Mutants of a minibinder against a group II intron maturase-specific domain

The target was a bacterial group II intron maturase-specific domain-containing protein.

Target sequence: MARFKERVRKLTSRTRGISLVGMVHDLAEYLREWIGYFGRCETPEVLDKLEKWLRRRLRSMVWKQWKRGTTRYRELRKRGIAAQDAAKTAGSSDGPWHLANTPALKIALSNTYFASLGLPELTAHG

Starting binder sequence: HLSEQERKDLAFILSQAEFLKESGDEEGYEAAKAVLKLFLAGKTDAYRFFLGILKAIAEDFKDDDAEEAQ

The predicted pose of the binder on its target:
Amino acid sequence: MARFKERVRKLTSRTRGISLVGMVHDLAEYLREWIGYFGRCETPEVLDKLEKWLRRRLRSMVWKQWKRGTTRYRELRKRGIAAQDAAKTAGSSDGPWHLANTPALKIALSNTYFASLGLPELTAHG
Amino acid sequence: HLSEQERKDLAFILSQAEFLKESGDEEGYEAAKAVLKLFLAGKTDAYRFFLGILKAIAEDFKDDDAEEAQ
């Protein structure tokens, strides 16, 4: 418990990032219990739909937490988005929900990114 | 013949699906429909578990959407 909380604080800001990583951790525990108990084959449609919805919501939330255009630009660049695309996305007037479905955010805030925070994939990739 | 809790669950699933569809939240609408299918199939443990996830997503991100609107 204590070591997990320290990892959580290290990965996010104390005041805002704890809510994201904590939410991801709690959802991941729920989903792992479901997958282990009921099996993927019985509920593949609901897992697929919830995973897509959850990830778009999570990307939107991360975008909101970055808040400022300079932070958004830096974080996109850090995650491999080209300077022109990062500037266009960070400077956009579109809302976080719309931007969460753009290629830039899907690449920057990938399944691998959320897996590093502890979120399991809900559907099989294979 | 639904229990009181099942009536509440159904009402929530239906109202959430309608809200998400009208809000343009396509992924949320599809997720709510998938939970509804489990409810209608009588898969009570399954629908209750995923309904909990649906509620958590809807409630947690509702506050974030409200902050954006301001």

All structures and binding changes described here were computed predictions, not measurements.

Mutant 1. Asp63Glu left predicted binding essentially unchanged from the starting design. Neither acid made a lasting contact with the target from this position in the binder's third helix, so the extra methylene probably had little to act on. The starting design remained the running best.

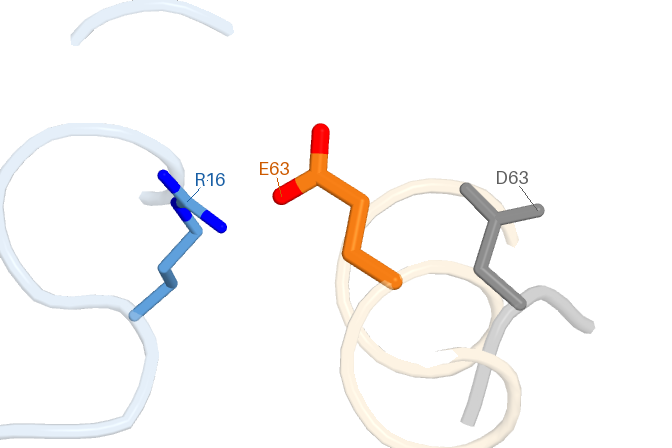
Asp63Glu and target Arg16, with the old side chain in gray, the new one in orange and the target residue in blue. Here and below, any dashes link polar atoms that lie close in one sampled model; only those that persist from model to model count as bonds in the text.

Mutant 2. Ala58Phe greatly reduced predicted binding. In helix 3, the binder's Ala58 had only grazed target Trp53, and the mutant could not be placed reliably on the target. A phenyl ring may have needed more room than was available beside the tryptophan.

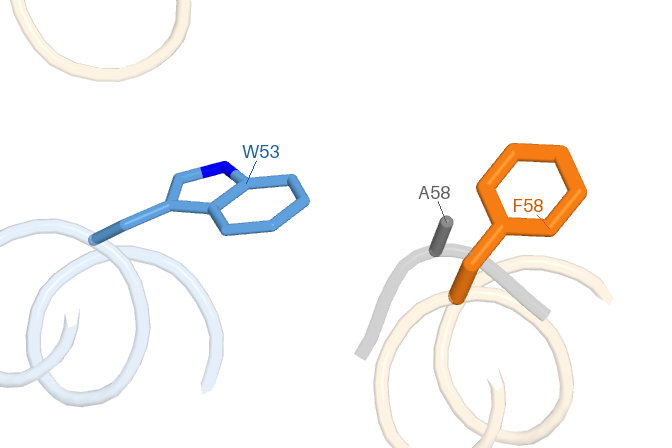
Ala58Phe overlaid on the earlier pose, with target Trp53.

Mutant 3. With Leu38Ile + Asp65Lys, predicted binding fell sharply. Binder Leu38 in helix 2 had rested against target Val46, and binder Asp65 in helix 3 had formed a salt bridge with target Arg57. The mutant gave no dependable model of the complex. Lysine might have repelled the arginine, or the β-branched isoleucine might have fitted poorly, but the two effects could not be separated.

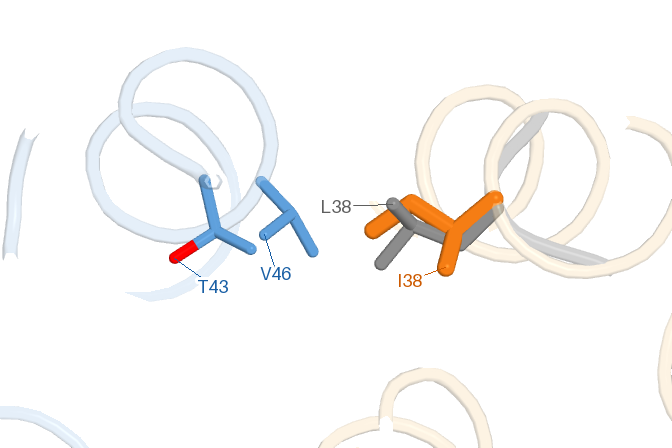
Leu38Ile overlaid on the earlier pose, with target Thr43 and Val46.

Mutant 4. Ala34Trp caused a large reduction in predicted binding. The alanine's methyl group, on binder helix 2, had fitted against target Val46 and Lys49. With tryptophan there, the binding arrangement became uncertain, suggesting that the two helices lay too close to admit an indole ring.

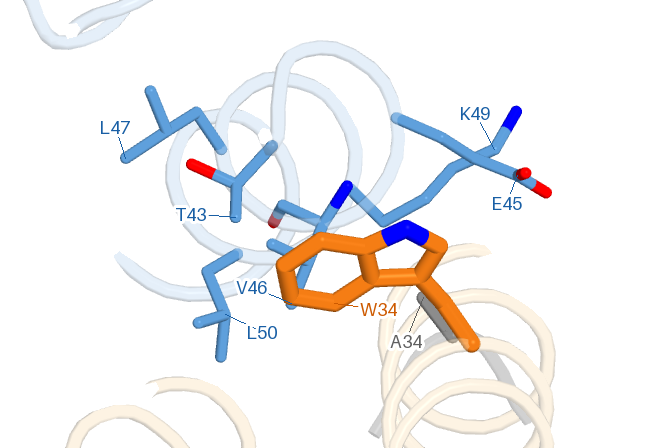
Ala34Trp overlaid on the earlier pose, with target residues including Val46, Lys49 and Leu50.

Mutant 5. Asp45Leu strongly reduced predicted binding. The binder's Asp45, in helix 3, had made no consistent contact with the target, yet its replacement left no well-defined complex. The contacts did not explain this loss.

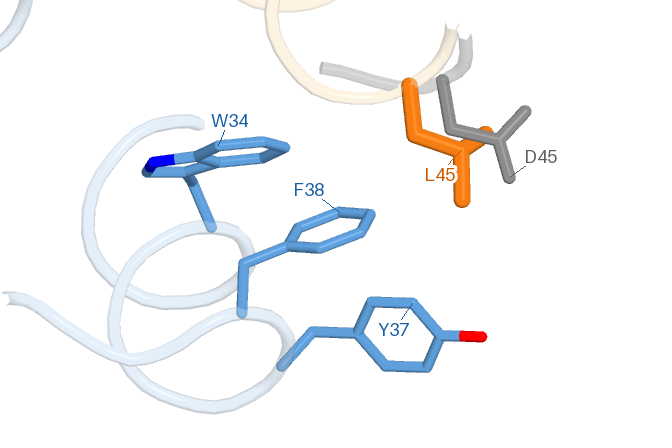
Asp45Leu overlaid on the earlier pose, with target Trp34, Tyr37 and Phe38.

Mutant 6. Ala31Phe improved predicted binding, and this mutant became the running best. From binder helix 2, alanine had touched target Lys49, Leu50 and Trp53. Phenylalanine kept these neighbors and also reached target Val46, probably covering this largely nonpolar helix face more fully. Elsewhere, binder Lys43 gained a hydrogen bond to the backbone of target Glu42, and binder Phe49 and Ile53 met target Phe4. The improvement came despite some losses, including the salt bridge from binder Asp25 to target Arg57.

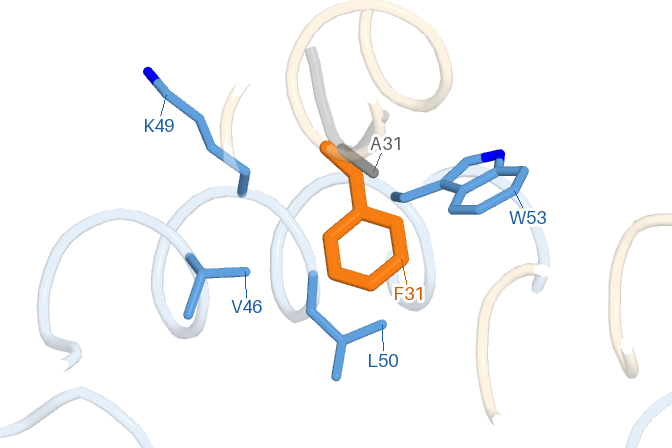
Ala31Phe with target Val46, Lys49, Leu50 and Trp53, the previous binder overlaid on the new pose.

Mutant 7. Phe31Glu reduced predicted binding far below that of the new running best. The ring that had lain against target Val46, Lys49, Leu50 and Trp53 was gone, and no reliable complex emerged. Burying a carboxylate on that surface probably cost more than any pairing with the lysine could repay.

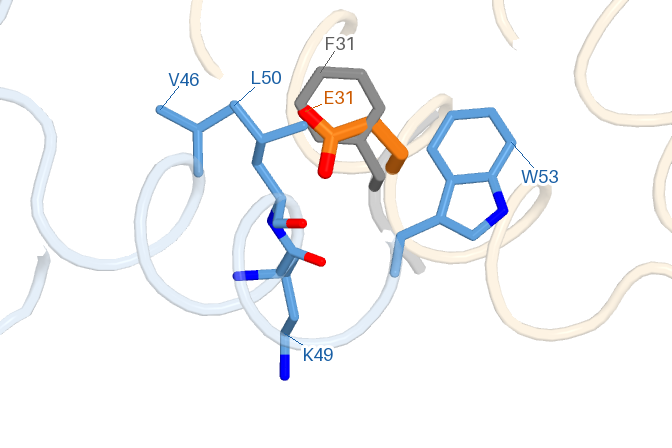
Phe31Glu overlaid on the earlier pose, with target Val46, Lys49, Leu50 and Trp53.

Mutant 8. With Asp45Lys + Asp60Ile, predicted binding improved, and both helix 3 mutations joined Phe31 in the running best. Binder Asp45 had by then come to lie against target Phe38, and lysine did the same. Binder Asp60 had hydrogen-bonded to target Thr12; isoleucine gave up that bond but touched target Val8, Arg9 and Thr12. The salt bridge from binder Asp25 to target Arg57 returned, while one from binder Asp64 to target Arg14 disappeared. Added nonpolar contact at position 60 was a plausible benefit, although neither mutation was tested alone.

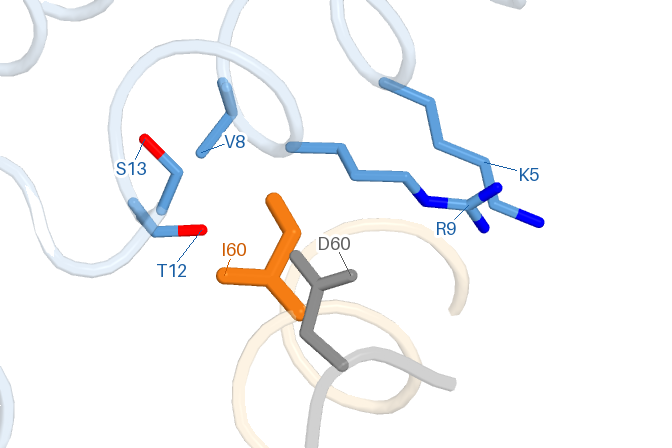
Asp60Ile with target Lys5, Val8, Arg9, Thr12 and Ser13.

Mutant 9. Lys43His + Lys45Leu made no appreciable difference to predicted binding, and the running best kept both lysines. In a binder loop, Lys43 had only brushed target Glu42, and histidine found no regular partner. Leu45 leaned on target Phe38 as the lysine had. Leucine was thus tolerated here although it had been damaging in mutant 5, suggesting that its effect depended on the rest of the binder.

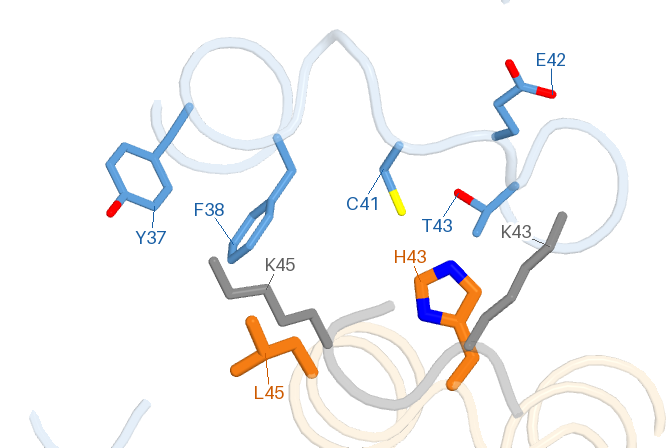
Lys43His + Lys45Leu with target Tyr37, Phe38, Cys41, Glu42 and Thr43.

Mutant 10. Asp25Val + Gly28Leu reduced predicted binding severely. The binder's loop residue Asp25 had hydrogen-bonded to target Trp53, lain against both Trp53 and Trp97, and paired with Arg57. Binder Gly28, in helix 2, had just reached the same Trp53. The mutant's position on the target was unresolved. Loss of the aspartate's polar bonds, crowding by leucine, or both could have been responsible.

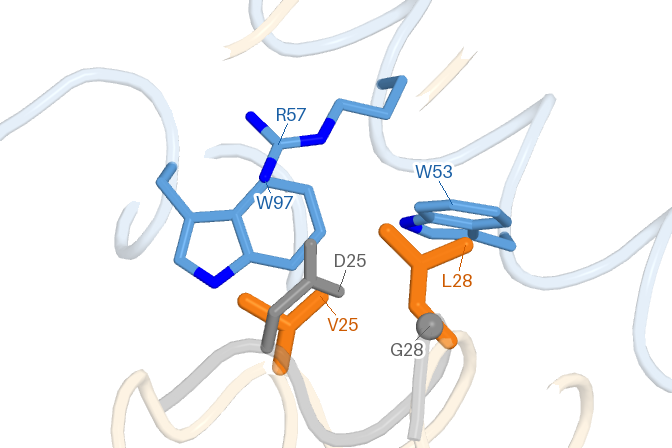
Asp25Val + Gly28Leu overlaid on the earlier pose, with target Trp53, Arg57 and Trp97.

Mutant 11. For Ile57Lys + Glu68Asp, predicted binding was again much reduced. On binder helix 3, Ile57 had sat against target Trp53 and Leu54, and Glu68 against target Trp97. No trustworthy complex was obtained. Putting a charge on a hydrophobic patch seemed the likelier cause, but shortening the acid could also have contributed.

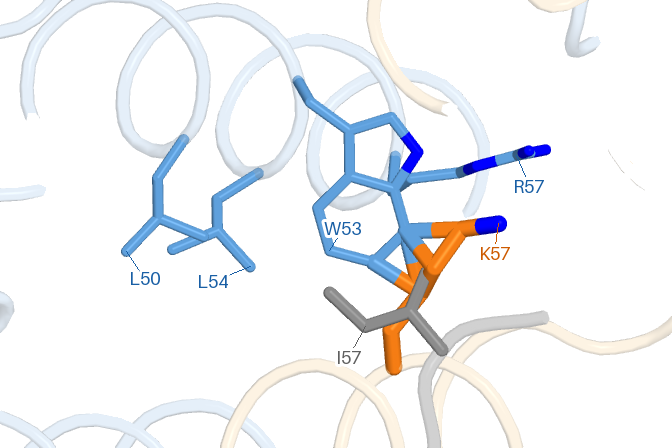
Ile57Lys with target Leu50, Trp53, Leu54 and Arg57.

Mutant 12. Ala34Arg brought a steep drop in predicted binding. Binder Ala34 had been tucked against target Val46, and arginine left the complex poorly defined, even with target Glu45 nearby as a possible partner. Together with Ala34Trp, this pointed to a limit on side-chain size.

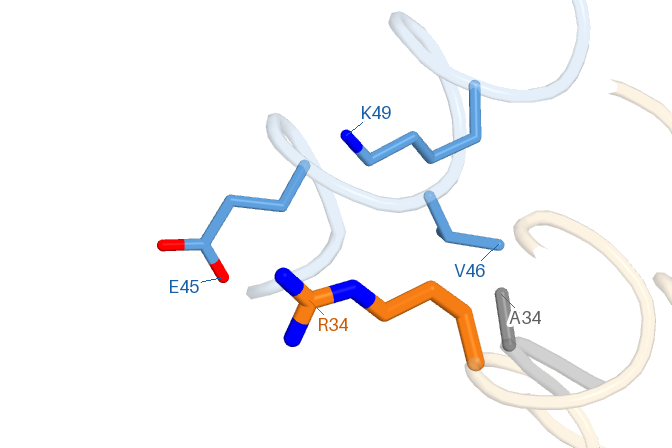
Ala34Arg with target Glu45, Val46 and Lys49.

Mutant 13. Phe31Gln greatly reduced predicted binding. Glutamine still touched target Leu50 and Trp53 and hydrogen-bonded to the backbone of target Val46, but it lost the ring's packing against Val46 and Lys49. The binder shifted, gaining some contacts while its Glu27 ceased to lie against target Lys52 and Arg56, and its Glu30 against target Lys49. As with glutamate, a polar group appeared to be a poor substitute for the ring.

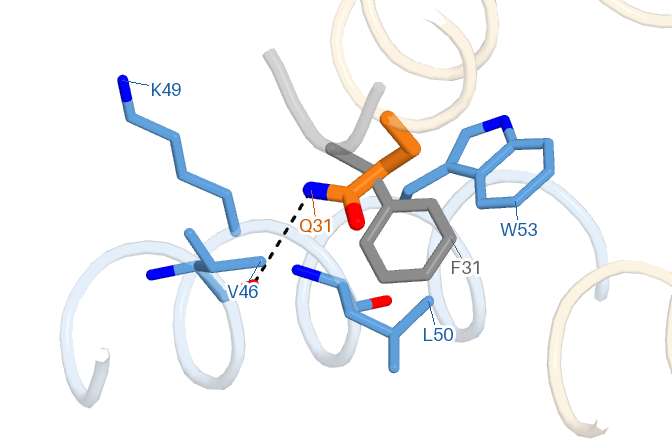
Phe31Gln with target Val46, Lys49, Leu50 and Trp53.

Mutant 14. Asp65Leu gave an improvement in predicted binding and was carried into the running best. This binder position in helix 3 exchanged a salt bridge with target Arg57 for packing against the same residue. Exposed salt bridges often contribute little, and leucine may have suited the arginine's aliphatic stem while binder Asp25 still paired with its charge. The result also suggested that loss of this bridge alone did not account for mutant 3.

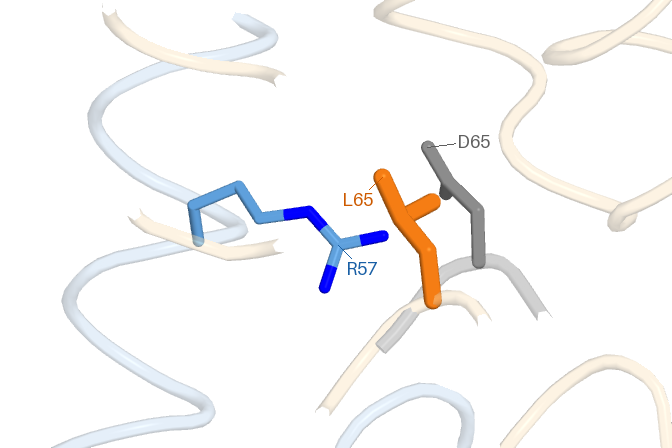
Asp65Leu with target Arg57.

Mutant 15. Phe61Arg reduced predicted binding. From binder helix 3, Phe61 had contacted target Met23, Arg57 and Met61, whereas arginine merely skimmed target Trp97. Among other rearrangements, binder Leu20 and Asp25 lost their packing against target Trp53. A positive side chain was probably ill suited to a site made of methionines and another arginine.

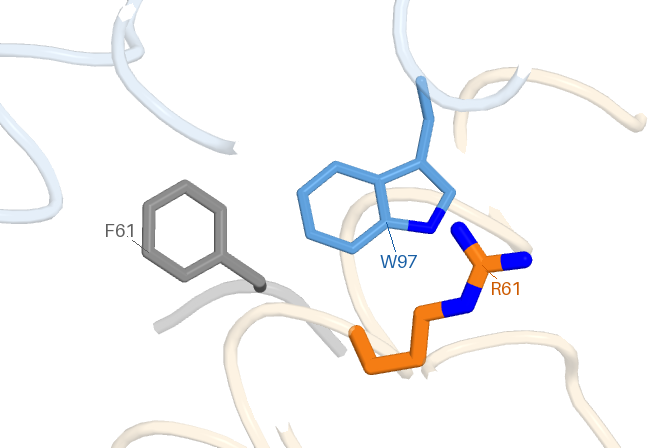
Phe61Arg with target Trp97, the previous binder overlaid on the new pose.

Mutant 16. After Glu27Asp, predicted binding was about the same, and the running best retained glutamate. The shorter acid on binder helix 2 no longer lay along target Lys52 and Arg56, but it preserved the salt bridge to Arg56 and the contact with target Trp53. Those surviving interactions appeared sufficient.

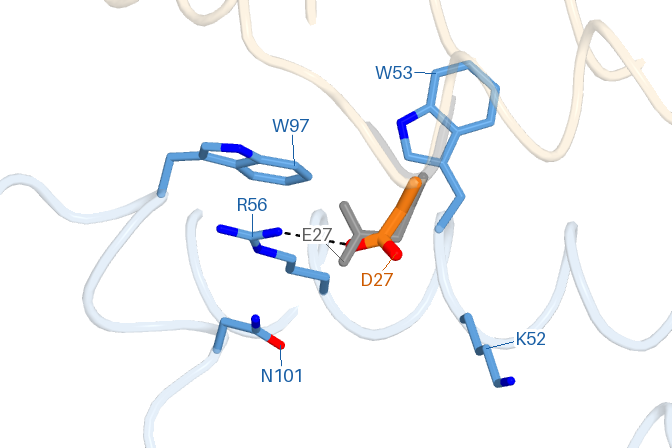
Glu27Asp with target Lys52, Trp53, Arg56, Trp97 and Asn101.

Mutant 17. Phe61Met lowered predicted binding. The new binder side chain kept the contact with target Arg57 but lost those with target Met23 and Met61. Hydrophobicity alone therefore seemed insufficient, and the broad aromatic ring probably spanned this site better than either flexible replacement.

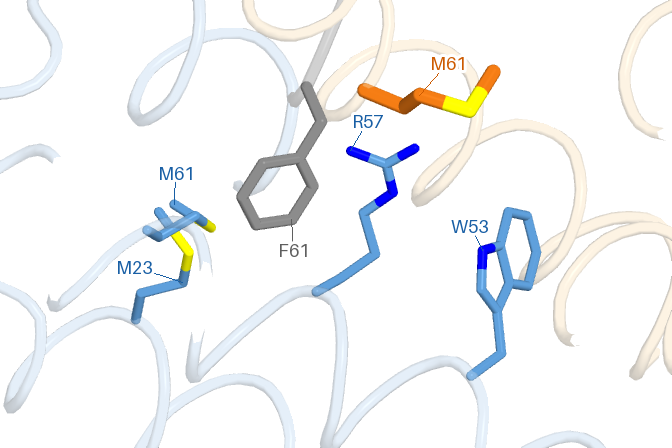
Phe61Met with target Met23, Trp53, Arg57 and Met61.

Mutant 18. Glu59Ala left predicted binding effectively unaltered and was not kept. Glutamate on binder helix 3 had rested against target Thr12, which alanine scarcely reached, so that contact probably contributed little.

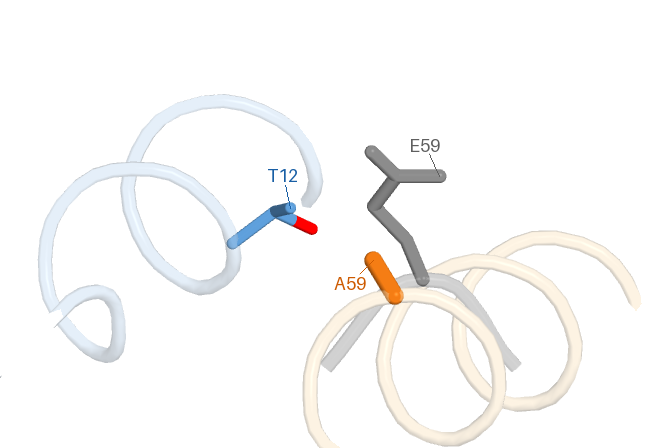
Glu59Ala with target Thr12.

The best design overall was mutant 14, which carried Ala31Phe + Asp45Lys + Asp60Ile + Asp65Leu. Its predicted binding was greatly improved over the start, and its interface was modelled with confidence.

Final binder sequence: HLSEQERKDLAFILSQAEFLKESGDEEGYEFAKAVLKLFLAGKTKAYRFFLGILKAIAEIFKDDLAEEAQ

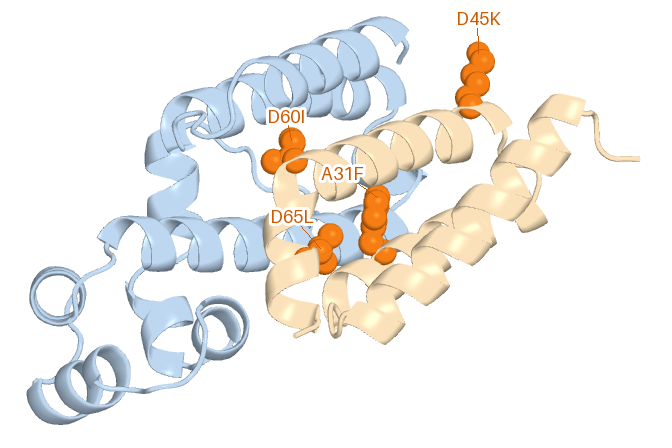
The final complex, with the target in pale blue, the binder in pale orange and side chains that differ from the start as orange spheres.

The predictions favored a binder that covered the target's Val46, Leu50 and Trp53 with nonpolar side chains. Phenylalanine was the best residue tried at binder position 31, facing that patch, and at position 61, facing target Met23, Arg57 and Met61. The binder's Leu38, Phe50, Ile53, Leu54 and Ile57 extended the hydrophobic surface, although none was tested alone. Leucine was preferred to aspartate at binder position 65, and Ile60 and Lys45 were favored as a pair. Around this core, binder acids met target arginines: Asp25 paired with Arg57, and either glutamate or aspartate at position 27 paired with Arg56.

The predictions disfavored bulky replacements for the binder's Ala34 and Ala58, polar residues at position 31, and loss of the ring at position 61. Double mutants gave less direct warnings against lysine at binder positions 57 and 65 and against disturbing Asp25 and Gly28 together.